Substitutions in a minibinder against TusC

A phenylalanine near the end of a helix offers its ring to a binder on TusC, a sulfurtransferase complex subunit from Methylomonas. The site runs from this helix across to the target's last β-strand. All structures and changes in binding described here are computed from modelled interfaces, not measured.

Target: MKRYLFVLRQPPHQSARVQEVLDQILTTGAFDCPVTLLFLDDGVLQLVGRQTVDNRALKDTAATLGALGIYGVEQLYVERESLAKLGLAMDDLESSLVLQSIPRAAVGELMRGFDIVIAD

Starting 92-residue minibinder: GKKYEKRKYIVRFKDEDGNEEFKATATIVRWEDDDDEKYIISLRAPGTSSRAYSKLFAKLIDFLENGEDFDEEDFEYEDDDIDFDIDLLDNN

The binder's third strand pairs with the target's last, through backbone hydrogen bonds from Tyr39 and Ile41 to target Asp115, Val117 and Ala119. Its first helix lies against the target helix bearing that phenylalanine, Phe31, and its second reaches target Met111. Each step makes substitutions in the binder, starting from the best design so far.

1. Phe57→Asn/Leu89→Gln replaces a first-helix ring nestled among target Phe6, Gln24, Thr27 and Ile118, and a second-helix leucine resting on target Met111. Predicted binding is weaker, and the pair is dropped. The binder can no longer be placed reliably. Polar amides probably suit these largely nonpolar patches poorly, though their effects cannot be separated.

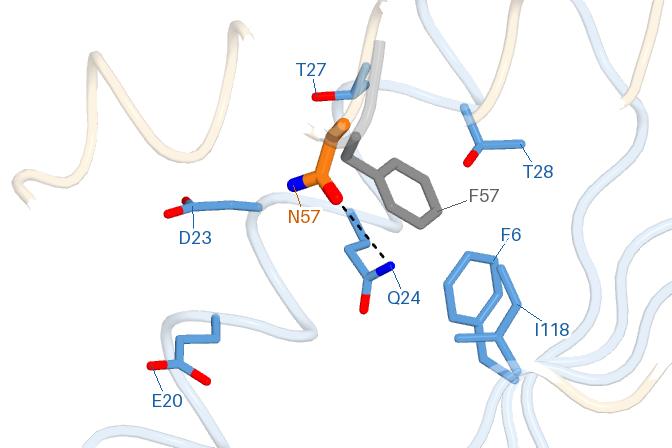
Phe57→Asn, with the old side chain gray, the new one orange, and target residues including Phe6, Gln24, Thr27 and Ile118 blue. Each close-up shows one of several predicted models, with close polar atoms joined by dashes; only those that persist from model to model count as bonds in the text.

2. Lys23→Arg alters a second-strand residue with no lasting target contact. The prediction is essentially unchanged, so lysine stays. Arginine keeps the charge and likewise finds no partner.

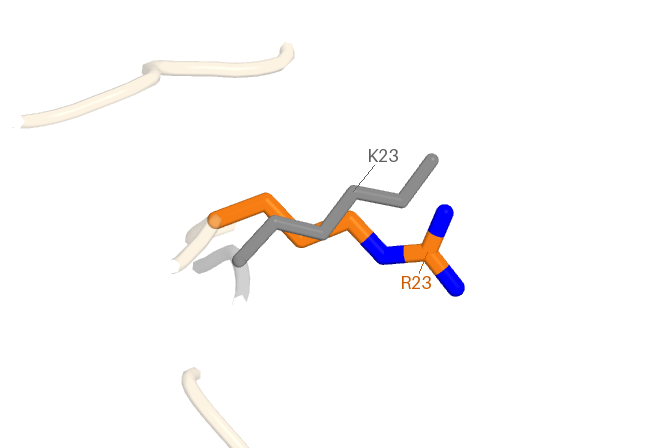
Lys23→Arg, with no target residue near enough to draw.

3. Phe84→Ile exchanges a second-helix ring that touches target Ala119. It comes out level in the prediction and is not kept. Isoleucine makes no persistent contact, while binder Asp85 gains a salt bridge to target Arg9. The ring may contribute little, or the bridge may compensate.

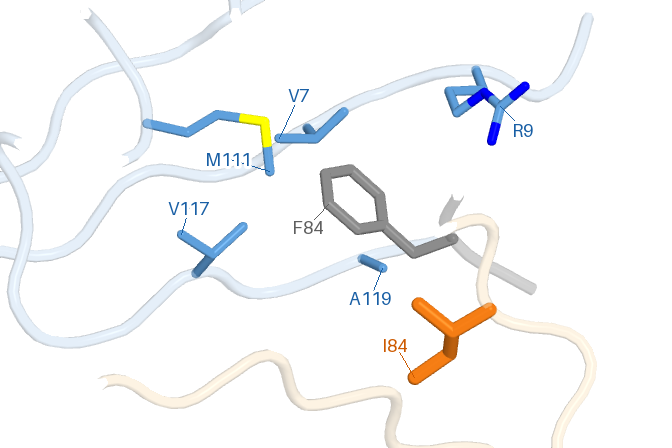
Phe84→Ile near target Val7, Arg9 and Ala119.

4. Tyr39→Phe removes the hydroxyl from a strand residue that pairs with target Asp115 and Val117 and leans on Ile116. Predicted binding holds steady, and tyrosine remains. All these contacts survive, as expected if backbone and ring do the work.

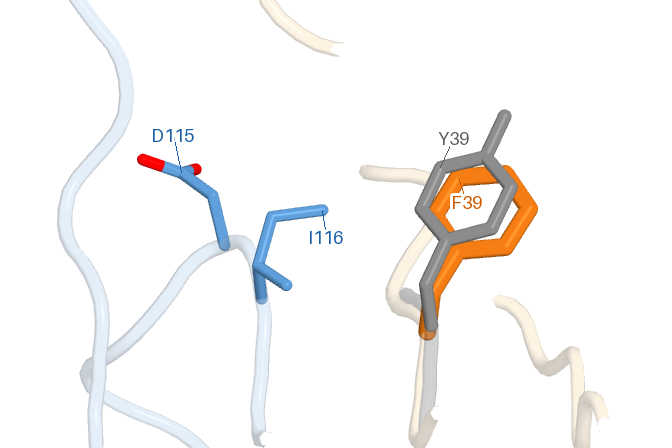
Tyr39→Phe beside target Asp115 and Ile116.

5. Ala45→Glu puts an acid at a loop position that grazes target Glu20. With no real change in the prediction, alanine is retained. Glutamate finds no stable partner, and shifts elsewhere, including backbone pairing between binder Leu43 and target Ala119, bring no net gain.

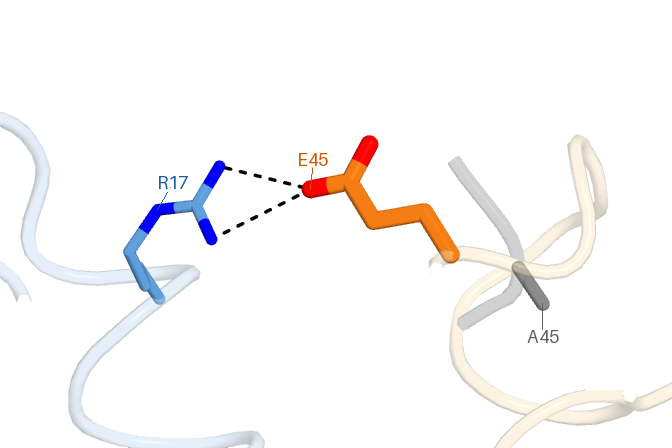
Ala45→Glu near target Arg17.

6. Tyr53→Thr/Leu89→Tyr changes a first-helix residue lying on target Glu20 and the leucine on target Met111. The pair comes out ahead in the prediction and is carried forward. Thr53 has no consistent contact at this stage, whereas Tyr89 covers target Met111 and Arg112 and makes a backbone hydrogen bond to the latter. That broader contact is a plausible cause, but neither substitution is tested alone.

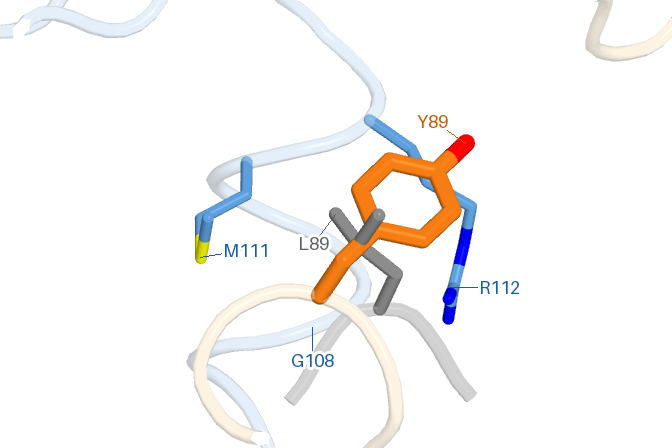
Leu89→Tyr with target Gly108, Met111 and Arg112.

7. Asp85→Leu replaces a second-helix acid that has no regular partner on the target. Predicted binding is stronger, and leucine joins the best design so far. It settles against target Val7 and Ala119, while binder Asp81 gains a salt bridge to target Arg9. Leucine probably buries a nonpolar patch that a carboxylate could cover only by shedding water at a cost.

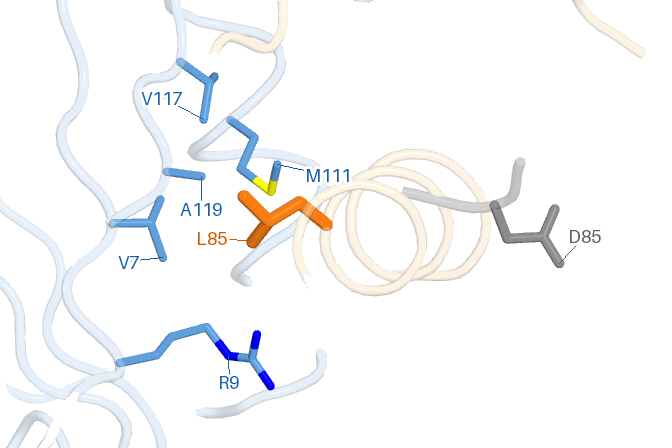
Asp85→Leu near target Val7, Arg9 and Ala119, with the old binder superimposed on the new pose.

8. Ile41→Val trims a strand residue that pairs with target Val117 and Ala119 and touches Ile118. This comes out ahead in the prediction and is adopted. The contacts are the same and do not explain the gain; perhaps the smaller side chain, still β-branched and suited to a strand, fits more easily.

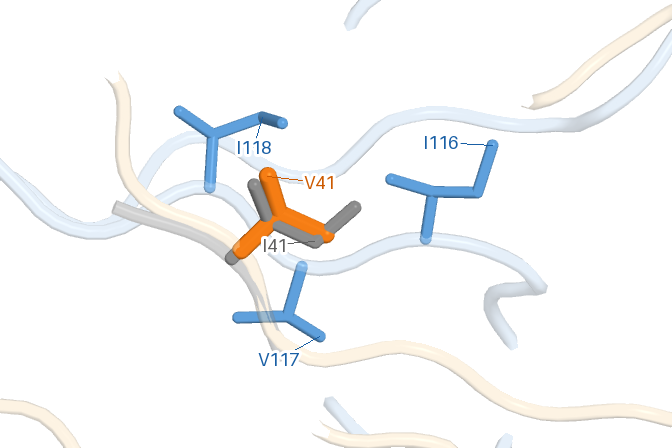
Ile41→Val opposite target Ile116, Val117 and Ile118.

9. Phe57→Met puts a flexible chain in place of the ring among target Phe6, Gln24, Thr27 and Ile118. Predicted binding is about the same, so phenylalanine stays. Methionine keeps target Gln24 and Thr27 and trades the others for Tyr4 and Thr28, suggesting that nonpolar bulk serves here without aromaticity.

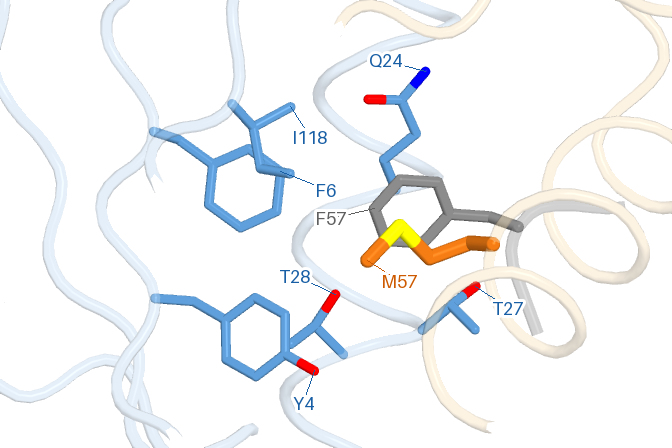
Phe57→Met among target Tyr4, Phe6, Gln24, Thr27, Thr28 and Ile118.

10. Leu43→Ile moves the side-chain branch in a third-strand residue whose backbone hydrogen-bonds to target Gln24. Predicted binding is much weaker, and leucine is kept. Isoleucine loses the bond and only brushes that glutamine. Branching next to the main chain may disturb the local fit.

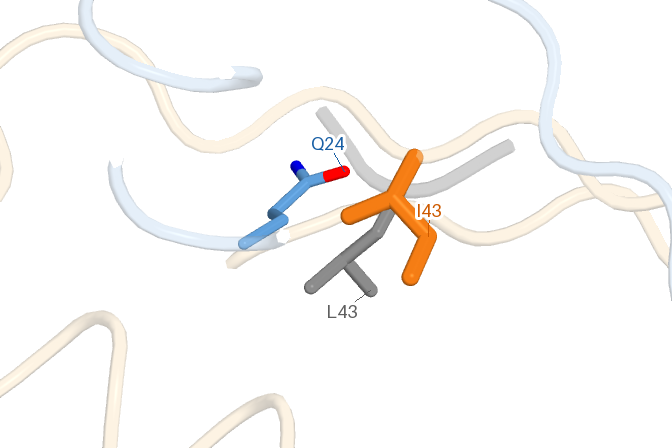
Leu43→Ile beside target Gln24.

11. Glu76→Asp shortens a loop acid that does not engage the target. The prediction hardly moves, and glutamate stays. Aspartate carries the same charge and is equally uninvolved.

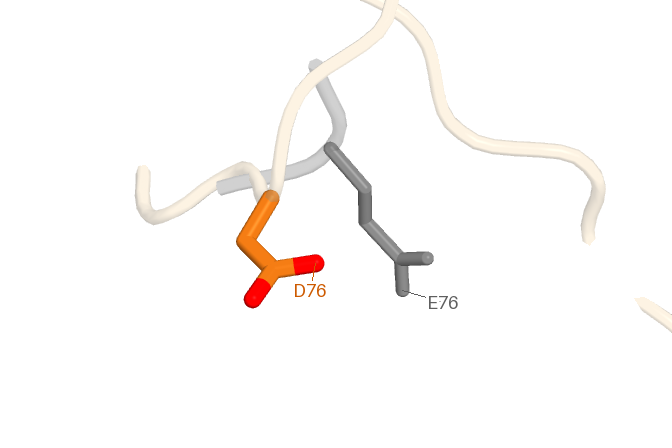
Glu76→Asp, with no target residue within drawing range.

12. Leu43→Ile/Ser54→Lys alters two hydrogen-bonding positions, the strand residue at target Gln24 and a first-helix serine at target Thr27. The design falls far behind in the prediction and is discarded. Both bonds give way to glancing contacts, and binder Thr53 and Ile61 lose some packing. Ile43 alone already causes a large loss, so the lysine's share is unclear.

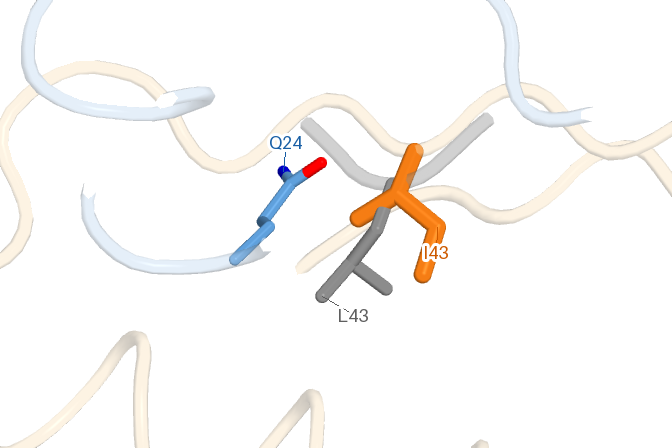
Leu43→Ile in the double substitution, with target Gln24.

13. Ile86→Leu swaps isomers at a second-helix position without sustained target contact. Predicted binding weakens, so isoleucine remains. Leucine does not engage the target either, leaving the loss unexplained by contacts; packing within the binder is one possibility.

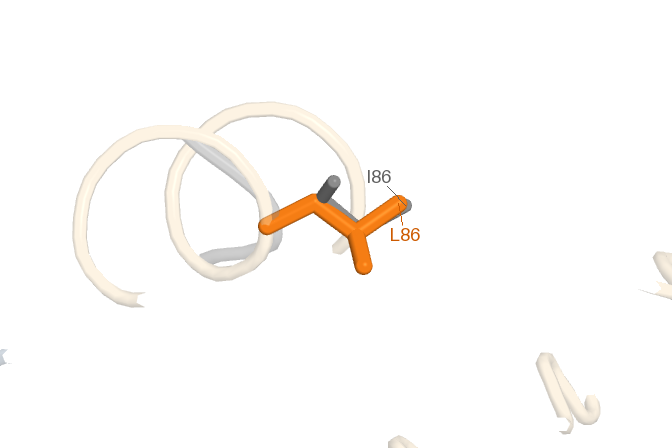
Ile86→Leu, with no target residue close enough to show.

14. Glu65→Arg reverses the charge of a first-helix residue that touches target Met1 and Lys2 and hydrogen-bonds to target Tyr4 and the Lys2 backbone. It comes out behind in the prediction and is dropped. Arginine abandons that network for target Phe31, lying against it and bonding to its backbone. The target's N-terminal corner probably prefers a hydrogen-bond acceptor, which arginine's side chain cannot supply.

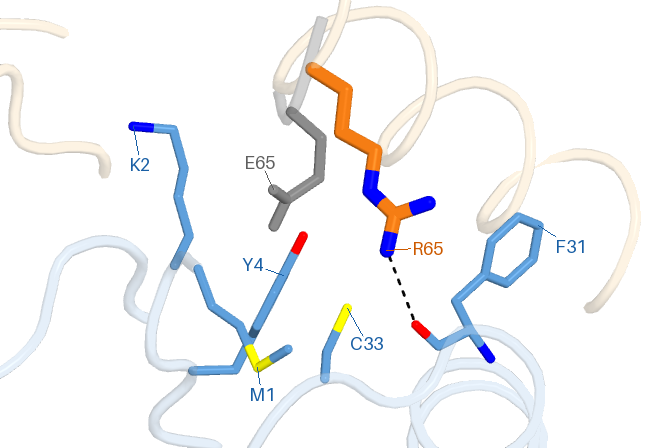
Glu65→Arg with target Met1, Lys2, Tyr4 and Phe31.

15. Leu64→Phe enlarges a first-helix residue resting on target Ile116. Predicted binding is weaker, and leucine stays. The ring keeps that contact and reaches target Tyr4, but binder Leu43 loses its bond to target Gln24. The extra bulk may nudge the binder out of position.

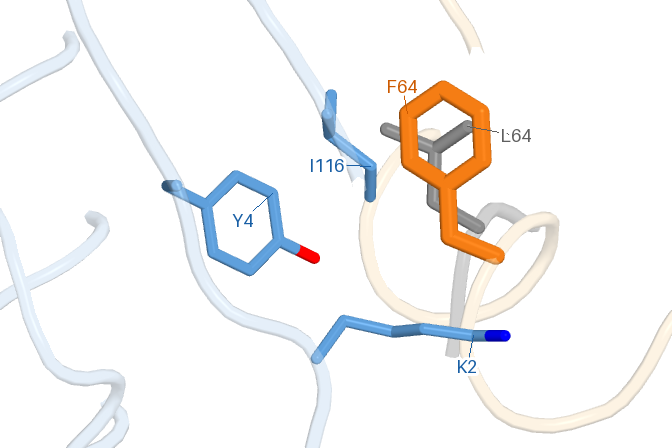
Leu64→Phe near target Lys2, Tyr4 and Ile116.

16. Tyr89→Phe takes the hydroxyl off the ring covering target Met111 and Arg112. The variant lands far behind in the prediction, so tyrosine is retained. Phenylalanine preserves both the packing and the backbone hydrogen bond. The hydroxyl seems to matter, but the contacts do not show why.

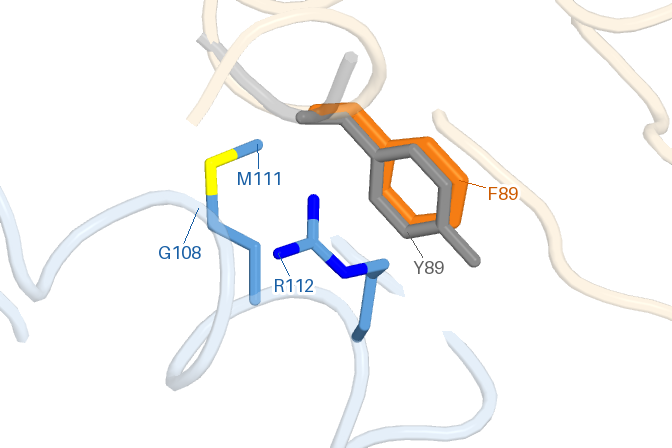
Tyr89→Phe with target Gly108, Met111 and Arg112.

17. Ala58→Thr/Asn92→Tyr changes a first-helix alanine against target Phe31 and the binder's last residue, whose backbone bonds to target Arg112. Predicted binding is far weaker, and neither is kept. Both contacts persist and Tyr92 adds target Arg104, Ala105 and Gly108, yet binder Leu43 and Ser54 lose their hydrogen bonds. Either larger side chain could be displacing the binder.

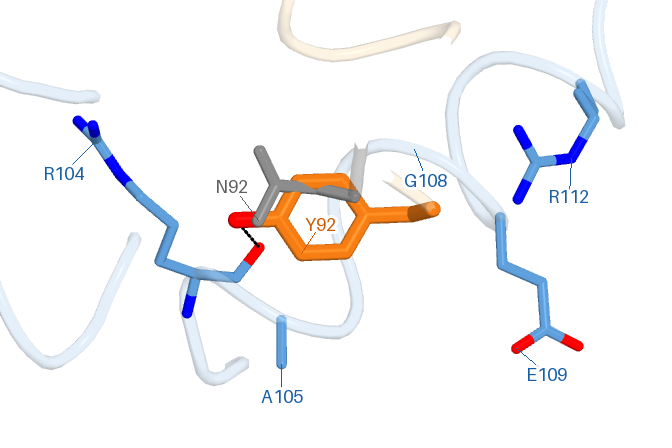
Asn92→Tyr near target Arg104, Ala105, Gly108 and Arg112.

18. Phe84→Val shrinks the second-helix residue that now lies against target Arg9. The two designs are roughly tied in the prediction, and phenylalanine stays. Valine touches the same arginine, which, together with step 3, suggests that the ring is dispensable.

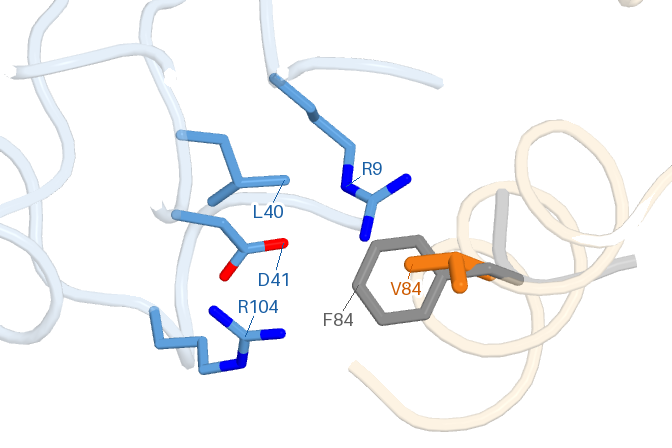
Phe84→Val with target Arg9, Leu40, Asp41 and Arg104.

19. Glu32→Ile/Leu64→Phe changes a second-strand acid with no settled target contact and the leucine on target Ile116. The pair comes out far behind in the prediction and is set aside. Phe64 again reaches target Tyr4, and binder Leu43 again loses its bond. The drop exceeds that in step 15, so Ile32 probably adds a cost, although it makes no lasting target contact to explain one.

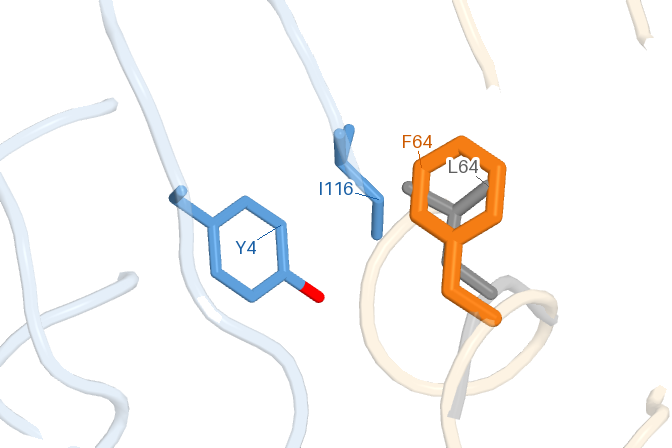
Leu64→Phe in the double substitution, with target Tyr4 and Ile116.

The best design overall comes from step 8 and carries Ile41→Val/Tyr53→Thr/Asp85→Leu/Leu89→Tyr. Its predicted binding is much stronger than the starting design's, and its interface is modelled with confidence.

Final design: GKKYEKRKYIVRFKDEDGNEEFKATATIVRWEDDDDEKYIVSLRAPGTSSRATSKLFAKLIDFLENGEDFDEEDFEYEDDDIDFLIDLYDNN

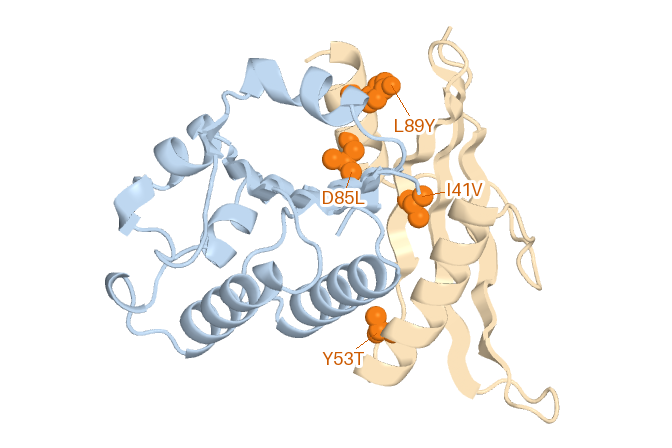
The final complex, with the target pale blue, the binder pale orange and the side chains that differ from the start as orange spheres.

The predictions favor a binder that pairs a strand with target Asp115, Val117 and Ala119 and covers the neighbouring surface with helices. Along that binder strand, position 39 accepts tyrosine or phenylalanine, 41 prefers valine to isoleucine, and 43 strongly prefers leucine to isoleucine.

In the binder's first helix, they favor a large nonpolar residue at 57, either phenylalanine or methionine, leucine at 64, and glutamate at 65 to bond with target Lys2 and Tyr4. Binder Ala58 and Ile61 cover target Phe31, and Ser54 bonds to target Thr27, though none of the three is varied alone. In the second helix, they favor leucine at 85 over target Val7 and Ala119, isoleucine at 86, and specifically tyrosine at 89 over target Met111 and Arg112. Binder Asp81 complements target Arg9 and Arg17, while position 84 tolerates smaller nonpolar residues.

The predictions argue against making binder positions 57 and 89 polar amides together, reversing the charge at 65, and adding bulk at 64 or at 58 and 92 together. In those bulkier variants, new packing comes with lost hydrogen bonds along the target helix and weaker predicted binding.